# A nanobody interface with ribosomal protein bS6

The target is the bacterial small ribosomal subunit protein bS6.

Target sequence: MRKYELMLILNPELGDAGAATLLAEVKTELEAVGTKIDKEDIWGVKDLAYKINNSKTGYYVLFNLSLEKGDFFAVTNHFNLKKDIWRNMFVRLED

Starting nanobody, numbered sequentially along the chain: QVQLQESGGGLVQAGGSLRLSCAASGTTSIIEYMGWYRQAPGKERELVAGIWYDGNTIYADSVKGRFTISRDNAKNTVYLQMNSLKPEDTAVYYCAVSIKSPGEPGVYVRYWGQGTQVTVSS

A model of the two together, with the target as the first chain:
């Protein structure tokens, strides 16, 4: 079972309700490729050192994930196309 | 392979300051992300602060305003300036880096240092 961290920065203009809706879509896509979501850590709106999309803030979320088979290539490409996901970074954790 | 060397830990009185450094070697790839994590005895390792290649940062709420993360991309080195230290900050501090995976497109690999002890006495 491979362990991963997923960092997301979402559009802060979504608010908590909009972010929850987008995160539900994210979780559905992760589960569709066989991902177990071990933890979701919502940090909320945080200051950015540099602007993203002319914004001084971003909505931060961290996931801990487990994946038995497959990879995140298709999911990464799909997340890169979502306008309200400003950044995504999958990191394989050393077991 | 990738090696990380932390330095700057030690014993300090509450209200004092320490500066941690971590130099990465053994790679010619761009280090996309560098971060500081800490682990107190009996607790899980937690993110303290992170910094991306473009200079964007994130801080845990417990350290915001007291700690400052920075990086020197030419030296592949990350720093953590820790001011107004509290006994609750006592932990082993680990640096970590994330570099593109050669074998998994769209994924990064995280490498960890050996850790440096920070002890804040009352």
């Amino acid at each position: 079972m491979r362990k991963y961290e997923l960092m997301l920065i979402l559009n802060p203009e979504l608010g908590d309700a909009g972010a929850a809706t987008l995160l539900a879509e994210v979780k559905t896509e992760l589960e569709a490729v066989g991902t177990k979501i071990d933890k979701e850590d919502i940090w909320g709106v945080k200051d950015l050192a540099y602007k993203i999309n002319n914004s001084k803030t971003g909505y931060y979320v961290l996931f801990n994930l487990s994946l038995e088979k497959g990879d995140f290539f298709a999911v990464t490409n799909h997340f890169n196309l979502k306008k309200d996901i400003w950044r995504n970074m999958f990191v394989r954790l050393e077991d | 392979q990738v090696q990380l060397q932390e330095s700057g830990g030690g014993l300090v009185q509450a209200g004092g300051s320490l500066r941690l450094s971590c130099a990465a070697s053994g790679t010619t790839s761009i280090i996309e992300y560098m971060g500081w994590y800490r682990q107190a005895p009996g607790k899980e390792r937690e993110l303290v602060a992170g910094i991306w290649y473009d200079g964007n940062t994130i801080y845990a709420d417990s350290v915001k305003g007291r700690f400052t993360i920075s990086r020197d991309n030419a030296k592949n080195t990350v720093y953590l300036q820790m001011n107004s230290l509290k006994p609750e900050d006592t932990a082993v501090y680990y640096c970590a880096v994330s570099i593109k995976s050669p074998g998994e497109p769209g994924v990064y690999v995280r490498y960890w240092g050996q850790g440096t002890q920070v002890t804040v006495s009352s």

All structures and effects described here are computed predictions, and none rests on a binding measurement.

## CDR3 and the target's sheet

The first step is Y33F+S98K+G106P+Y108T, and its predicted effect on binding, judged against the starting design, is a reduction. In that design, Tyr33 of CDR1 rests on the target's Met89. In CDR3, Ser98 lies against the target's Val91, while Tyr108 covers both target residues and forms backbone hydrogen bonds with Phe90 and Arg92. The variant has no reliable pose, so lost ring packing and a loop stiffened by proline remain only possible causes. The starting design stays as the parent, the best design so far.

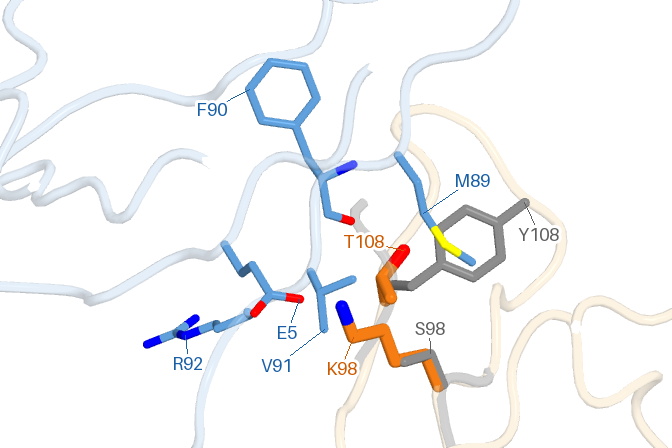
Y108T and S98K, laid onto the parent's pose near the target's Met89, Phe90 and Val91, with old side chains gray, new ones orange and target residues blue. Each close-up shows one of several predicted models, with close polar atoms joined by dashes; the discussion ignores those that don't recur across predictions.

Next comes N56Y+Y108F, and the bottom line is greatly improved predicted binding. Asn56 in CDR2 lies against the target's Leu48 and Tyr50 and hydrogen-bonds to the backbone of Ala49 and Tyr50. Tyrosine reaches a different patch, packing on the target's Ile9, Lys56 and Arg87 and bonding to the backbone of Thr57 and Gly58. The binder's Trp52 also gains Ile9 and Arg87, and Phe108 preserves the backbone pairing. The new packing may outweigh a lost salt bridge to the target's Lys46. Both mutations enter the parent.

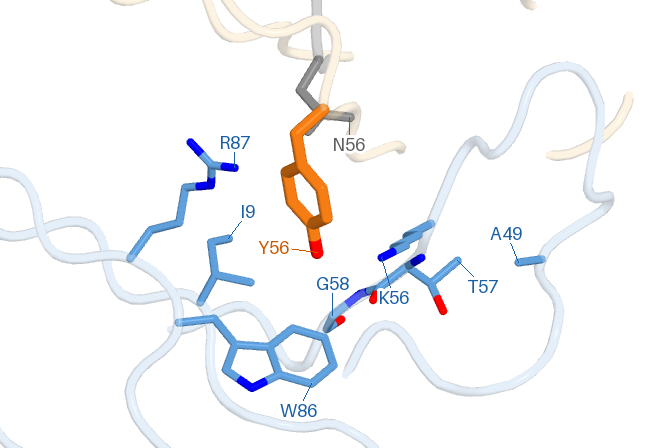
N56Y beside the target's Ile9, Lys56, Thr57, Gly58 and Arg87.

E104W is predicted to make the binder hold the target far less well. In CDR3, Glu104 forms salt bridges with the target's Arg2 and Arg92 and a hydrogen bond with Tyr4. No dependable pose emerges with tryptophan, which suggests that a bulky, uncharged ring suits this polar site poorly. The parent is unchanged.

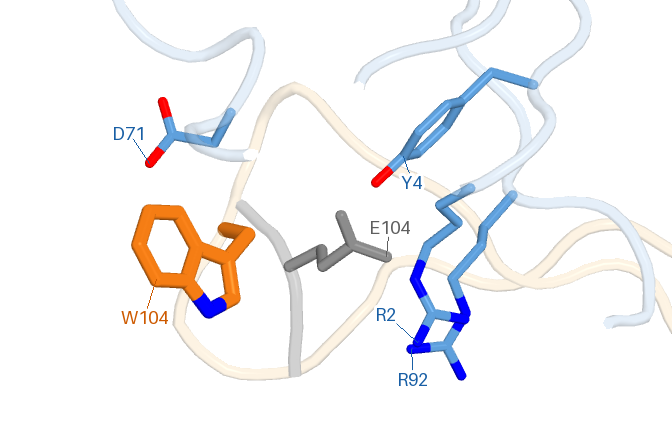
E104W with the target's Arg2, Tyr4, Asp71 and Arg92.

The modelled effect of Y33W+Y56N+E104D+V107T is a large improvement. The pose shifts, and the binder's Asn56 returns to the target's Leu48–Tyr50 loop. Trp33 covers the target's Met7 and Met89, as the parent's tyrosine does, but with a broader ring. The binder's Trp52 gains a hydrogen bond to the target's Tyr60, and Ile58 gains packing on Trp43 and Lys46.

Other changes look unfavorable: the shorter Asp104 gives up the salt bridges and approaches the target's like-charged Asp71, and Thr107 in CDR3 packs less widely than valine. Better overall seating may explain the gain, but no single mutation can claim it. All four are carried forward.

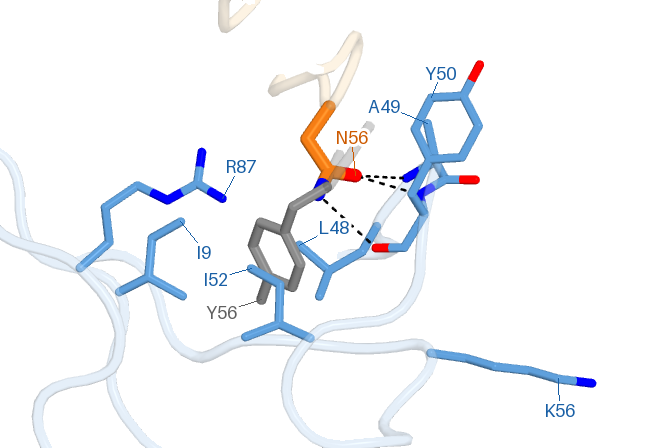
Y56N among the target's Ile9, Leu48, Ala49, Tyr50 and Arg87.

For G106D+R110Y, both in CDR3, the bottom line is much poorer predicted binding. The backbone of Gly106 hydrogen-bonds to the target's Thr76; aspartate instead lies against Phe73, which the binder's Pro105 no longer touches. Tyr110 keeps the arginine's packing on the target's Val91 and Leu93 and its backbone pairing with Arg92, but replaces the salt bridge to Glu5 with a hydrogen bond. Either a disturbed loop or the missing charge pair could be responsible, and neither mutation is kept.

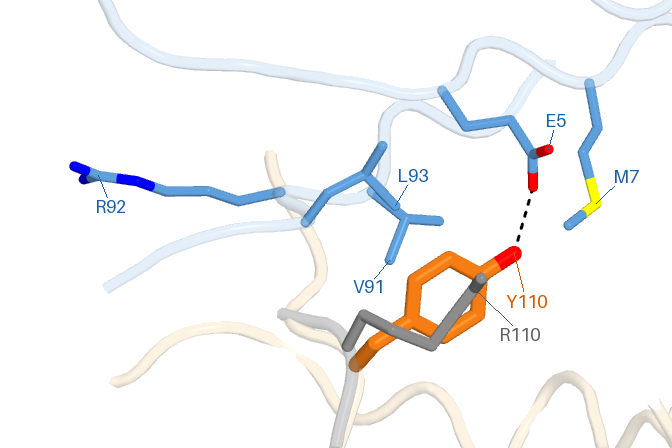
R110Y beside the target's Glu5, Val91, Arg92 and Leu93.

## CDR2 and the target's Trp43 and Tyr50

I58L is expected to make the binder hold the target better. Both isomers pack from CDR2 onto the target's Trp43, Lys46 and Tyr60, while in CDR3 Thr107 gains contact with the target's Arg92. Leucine branches farther from the backbone and may fit this largely aromatic surface more comfortably, although the contacts alone do not show why. Leu58 joins the parent.

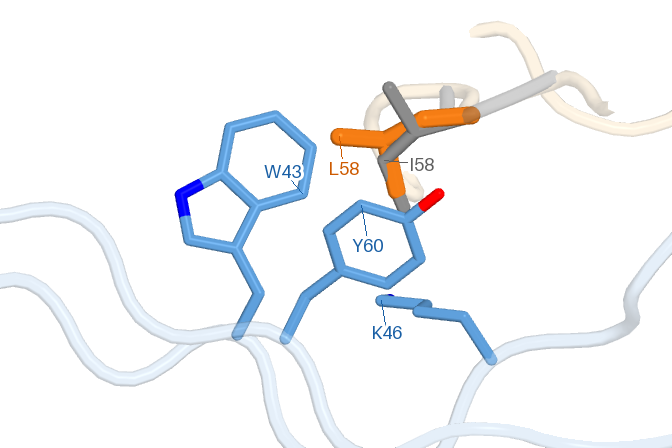
I58L against the target's Trp43, Lys46 and Tyr60.

The computed effect of Y59I+D104L+P105L+F108V is a large reduction in binding. Position 59 of CDR2 is peripheral with either residue. Leu104 cannot make the aspartate's hydrogen bond to the target's Tyr4. Leu105 still meets the target's Phe73, and Val108 still meets Met89 and Val91, but proline's rigidity and the aromatic ring are gone. The binder's Trp52 also loses the target's Tyr60 and Arg87, so the cost may be spread across the interface. The parent stands.

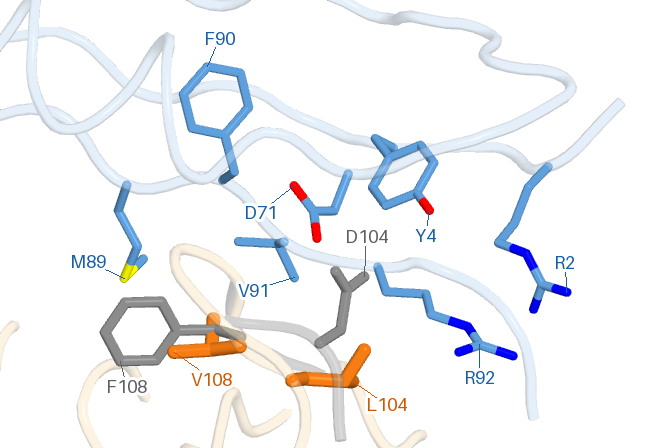
F108V and D104L with the target's Tyr4, Asp71, Met89 and Val91.

With N56D+L58Y, the bottom line is a steep fall in predicted binding. The variant cannot be placed with confidence. Aspartate lacks the side-chain hydrogen-bond donor that Asn56 can offer the backbone of the target's Ala49 and Tyr50, and tyrosine may be too large for the place Leu58 fills beside the target's Trp43. The pair is discarded.

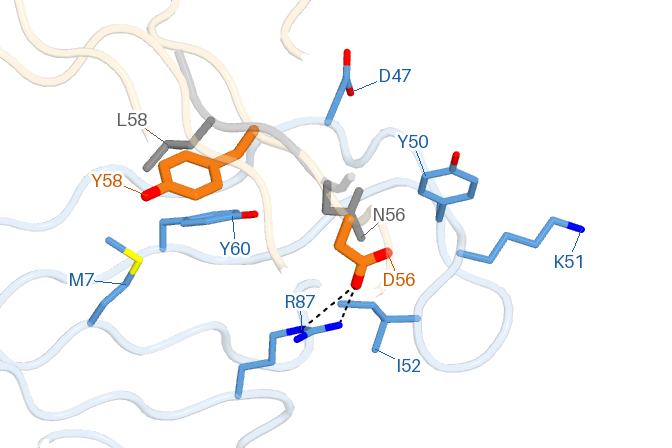
N56D and L58Y near the target's Asp47, Tyr50 and Tyr60.

W33V+S98I is predicted to leave the binder much weaker. Val33 still touches the target's Met89 but no longer reaches Met7, while Ile98 meets the same target residues as serine, Met89 and Val91. The binder's Trp52 loses its hydrogen bond to the target's Tyr60. Shrinking the side chain at 33 plausibly leaves a gap, though crowding at 98 may contribute. Neither is adopted.

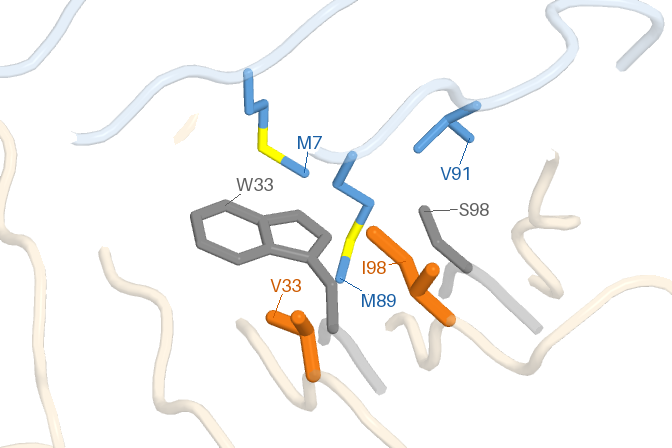
S98I and W33V over the target's Met7, Met89 and Val91.

The predicted effect of G55F, judged against the parent, is about neutral. Gly55 in CDR2 only grazes the target's Ala49 and Tyr50. Phenylalanine packs against Tyr50, but the binder's Thr107 loses the target's Arg92. There seems to be room for a ring at this edge without any net reward, and glycine stays.

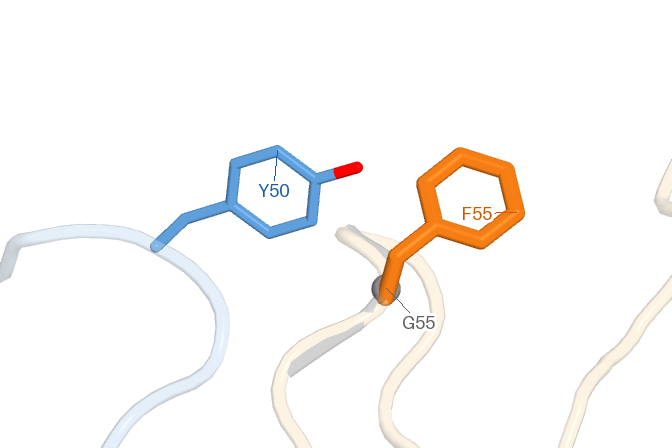
G55F beside the target's Tyr50.

For E32Y+D54V+L58V+Y59E, the bottom line is far poorer modelled binding. No trustworthy pose is found. The parent's Glu32, in CDR1, and Tyr59 make little contact, whereas Asp54 in CDR2 forms a salt bridge with the target's Arg87 and Leu58 packs on Trp43, Lys46 and Tyr60. Valines would remove that charge pair and shorten that packing group, both plausible costs. The parent is retained.

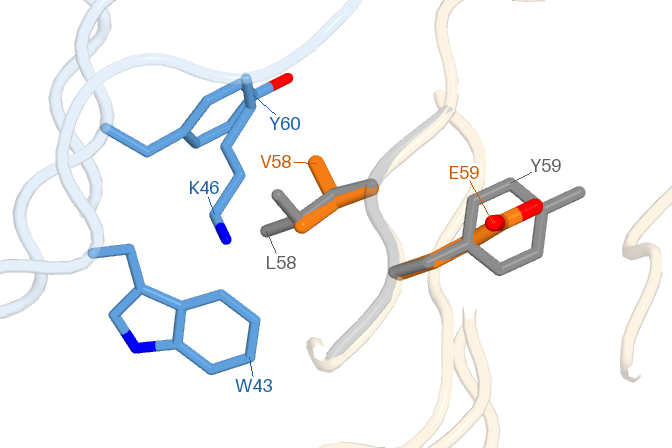
L58V and Y59E, laid onto the parent's pose near the target's Trp43, Lys46 and Tyr60.

## The flanks of CDR2 and CDR3

D54E+S98V+P105V+F108Y is expected to make the binder far worse at binding. Each new residue keeps its predecessor's partners on the target: Glu54 pairs with Arg87, Val105 meets Phe73, and Val98 and Tyr108 cover Met89 and Val91. The losses fall on neighbors, as Gly106 releases the target's Thr76 and Thr107 leaves Tyr4 and Arg92. This hints at an altered CDR3 shape, perhaps from removing proline or adding bulk at 98. The set is dropped.

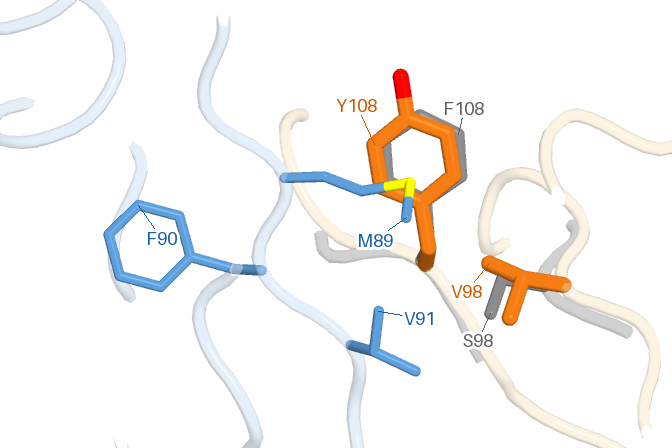
F108Y and S98V with the target's Met89, Phe90 and Val91.

The computed effect of T57H+Y59T is a large reduction. Both CDR2 positions only skim the target before and after, 57 near Asp47, Ala49 and Tyr60, and 59 near Trp43 and Lys46, so their own contacts explain little. However, the binder's Trp52 loses the target's Met7 and Tyr60, and framework Lys64 loses a salt bridge to the target's Asp47. These peripheral residues may help position the loop, and the parent keeps both originals.

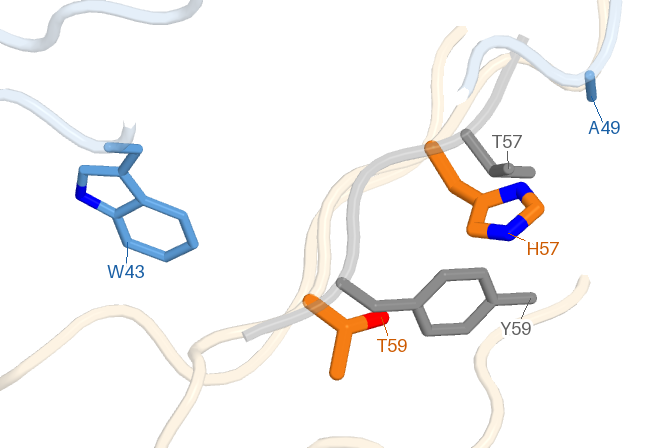
T57H and Y59T near the target's Trp43 and Ala49.

The bottom line on W33F+L58I+D104E+F108Y is much weaker predicted binding. Glu104 restores a salt bridge to the target's Arg92, and Phe33 and Tyr108 keep their positions' partners. Yet Ile58 loses the target's Lys46, Trp52 loses Ile9 and Tyr60, and Asn56 loses Leu48. The recovered charge pair apparently cannot offset a smaller ring at 33 and a looser CDR2, though the shares cannot be separated. The parent stands.

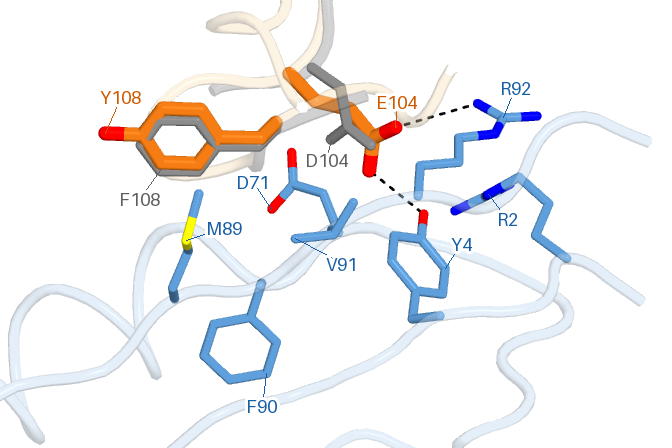
F108Y and D104E with the target's Tyr4, Asp71, Met89 and Arg92.

W52D+L58Y+S98I+T107I is predicted to weaken the binder greatly. Its pose is too uncertain to read. In the parent, Trp52 spans the target's Met7, Ile9, Arg87 and Met89 and hydrogen-bonds to Tyr60, a role that a small charged residue is unlikely to fill. The other mutations add bulk where the binder already meets the target: 58 at Trp43, 98 at Met89 and Val91, and 107 at Tyr4 and Phe90–Arg92. None is kept.

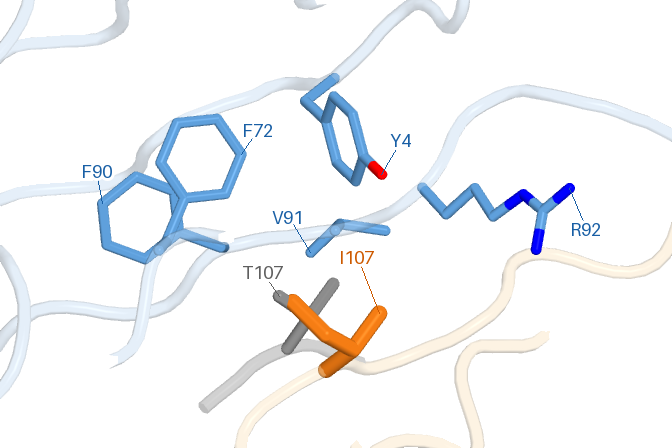
T107I among the target's Tyr4, Phe90, Val91 and Arg92.

The modelled effect of D54N+G55D+T107V+F108V is again a large reduction. Neutral Asn54 loses the salt bridge to the target's Arg87, and Asp55 lies against Tyr50 without replacing it. Val107 retains only the target's Phe90, while Val108 keeps the backbone pairing but offers less surface to Met89 and Val91. Both loops probably hold less firmly, and the parent is unchanged.

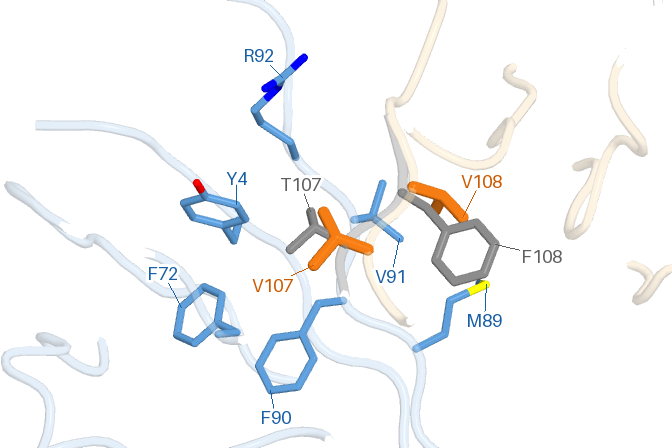
F108V and T107V with the target's Tyr4, Met89, Phe90 and Val91.

## Aromatic residues over the target's Met89

For W33Y alone, the bottom line is far poorer predicted binding. Trp33 lies on the target's Met7 and Met89, and with tyrosine no convincing pose is obtained. Tyrosine does serve in the earlier parents, so the present arrangement seems to depend on the larger indole ring, a good partner for flexible methionine side chains. Trp33 stays.

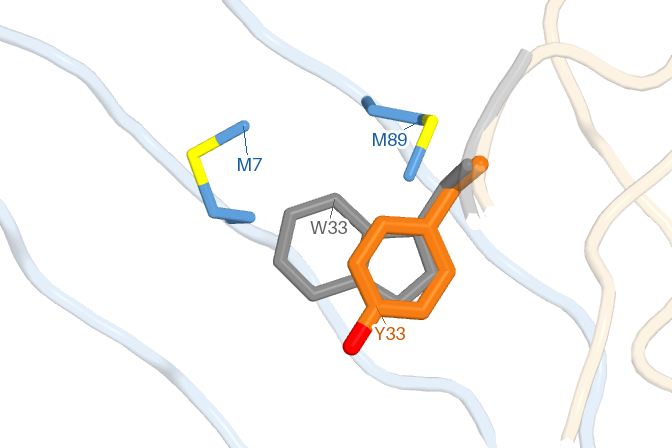
W33Y beside the target's Met7 and Met89.

W52Y+G106H is expected to make the binder hold much less well. Tyr52 keeps the target's Arg87 and Met89 but loses Met7, Ile9 and the hydrogen bond to Tyr60. His106 gains contacts along the target's Asp71–Phe73, while the glycine's bond to Thr76 disappears and Pro105 leaves Phe73. New contacts at the rim evidently do not compensate for these losses, and the pair is set aside.

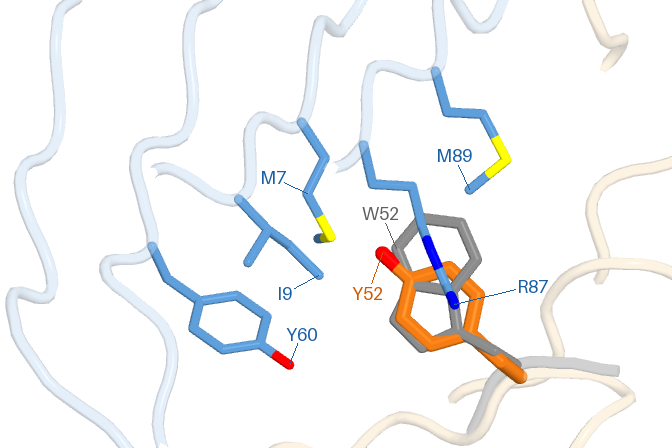
W52Y with the target's Met7, Ile9, Tyr60, Arg87 and Met89.

The predicted effect of F108Y alone is essentially neutral. Either ring packs on the target's Met89 and Val91 with the backbone pairing intact, although Thr107 loses the target's Arg92. The hydroxyl appears to matter little. By inference, F108Y is not the main fault in the combinations that contain it, and the gain from N56Y+Y108F may owe more to position 56, though the backgrounds differ. Phe108 remains.

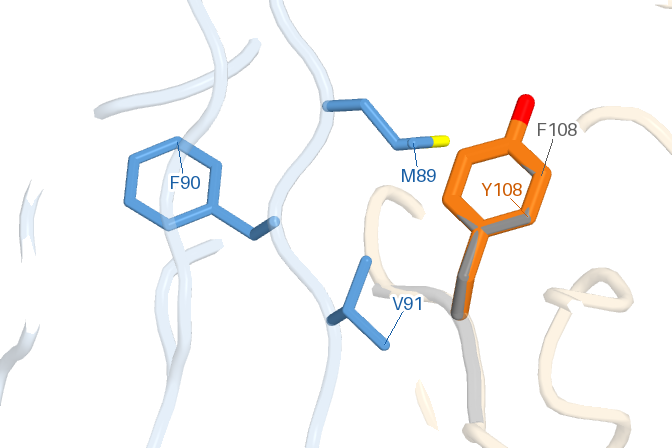
F108Y against the target's Met89, Phe90 and Val91.

## The whole interface

The best design is the parent established by I58L, which differs from the start by Y33W+I58L+E104D+V107T+Y108F. Its interface is modelled with confidence, and it is predicted to bind far better than the starting nanobody.

Final sequence: QVQLQESGGGLVQAGGSLRLSCAASGTTSIIEWMGWYRQAPGKERELVAGIWYDGNTLYADSVKGRFTISRDNAKNTVYLQMNSLKPEDTAVYYCAVSIKSPGDPGTFVRYWGQGTQVTVSS

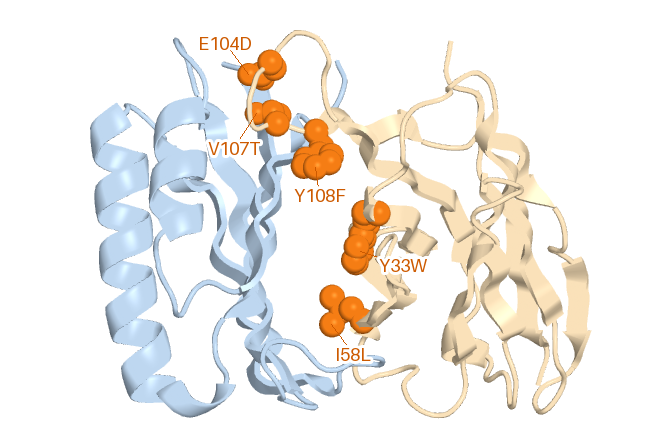
The final complex, with the target pale blue, the binder pale orange and the side chains that differ from the start as orange spheres.

The predictions favor broad aromatic cover of the target's sheet: tryptophans at binder positions 33 and 52 over Met7 and Met89, and phenylalanine or tyrosine at 108 over Met89 and Val91. Leucine at 58 suits the target's Trp43, Lys46 and Tyr60 better than isoleucine. Backbone pairing from binder residues 108 and 110 secures the target's Phe90–Arg92 stretch.

Around this core, the favored design places Asp54 against the target's Arg87, Arg110 against Glu5, and framework Asp61 and Lys64 against Lys46 and Asp47. Asn56 bonds to the target's Ala49–Tyr50 backbone, though tyrosine also works there in an earlier parent. CDR3 fares best with a small Ser98, an acidic residue at 104, and Pro105, Gly106 and Thr107 following it.

The clearest things to avoid, according to the predictions, are a smaller ring at 33 and tryptophan at 104. Evidence from combined mutations also argues against shrinking 52 or 108, neutralizing 54 or 110, enlarging 58, 98 or 106, and altering the peripheral 57 and 59. An added contact is no guarantee of a predicted gain, especially when it comes with the loss of existing ones.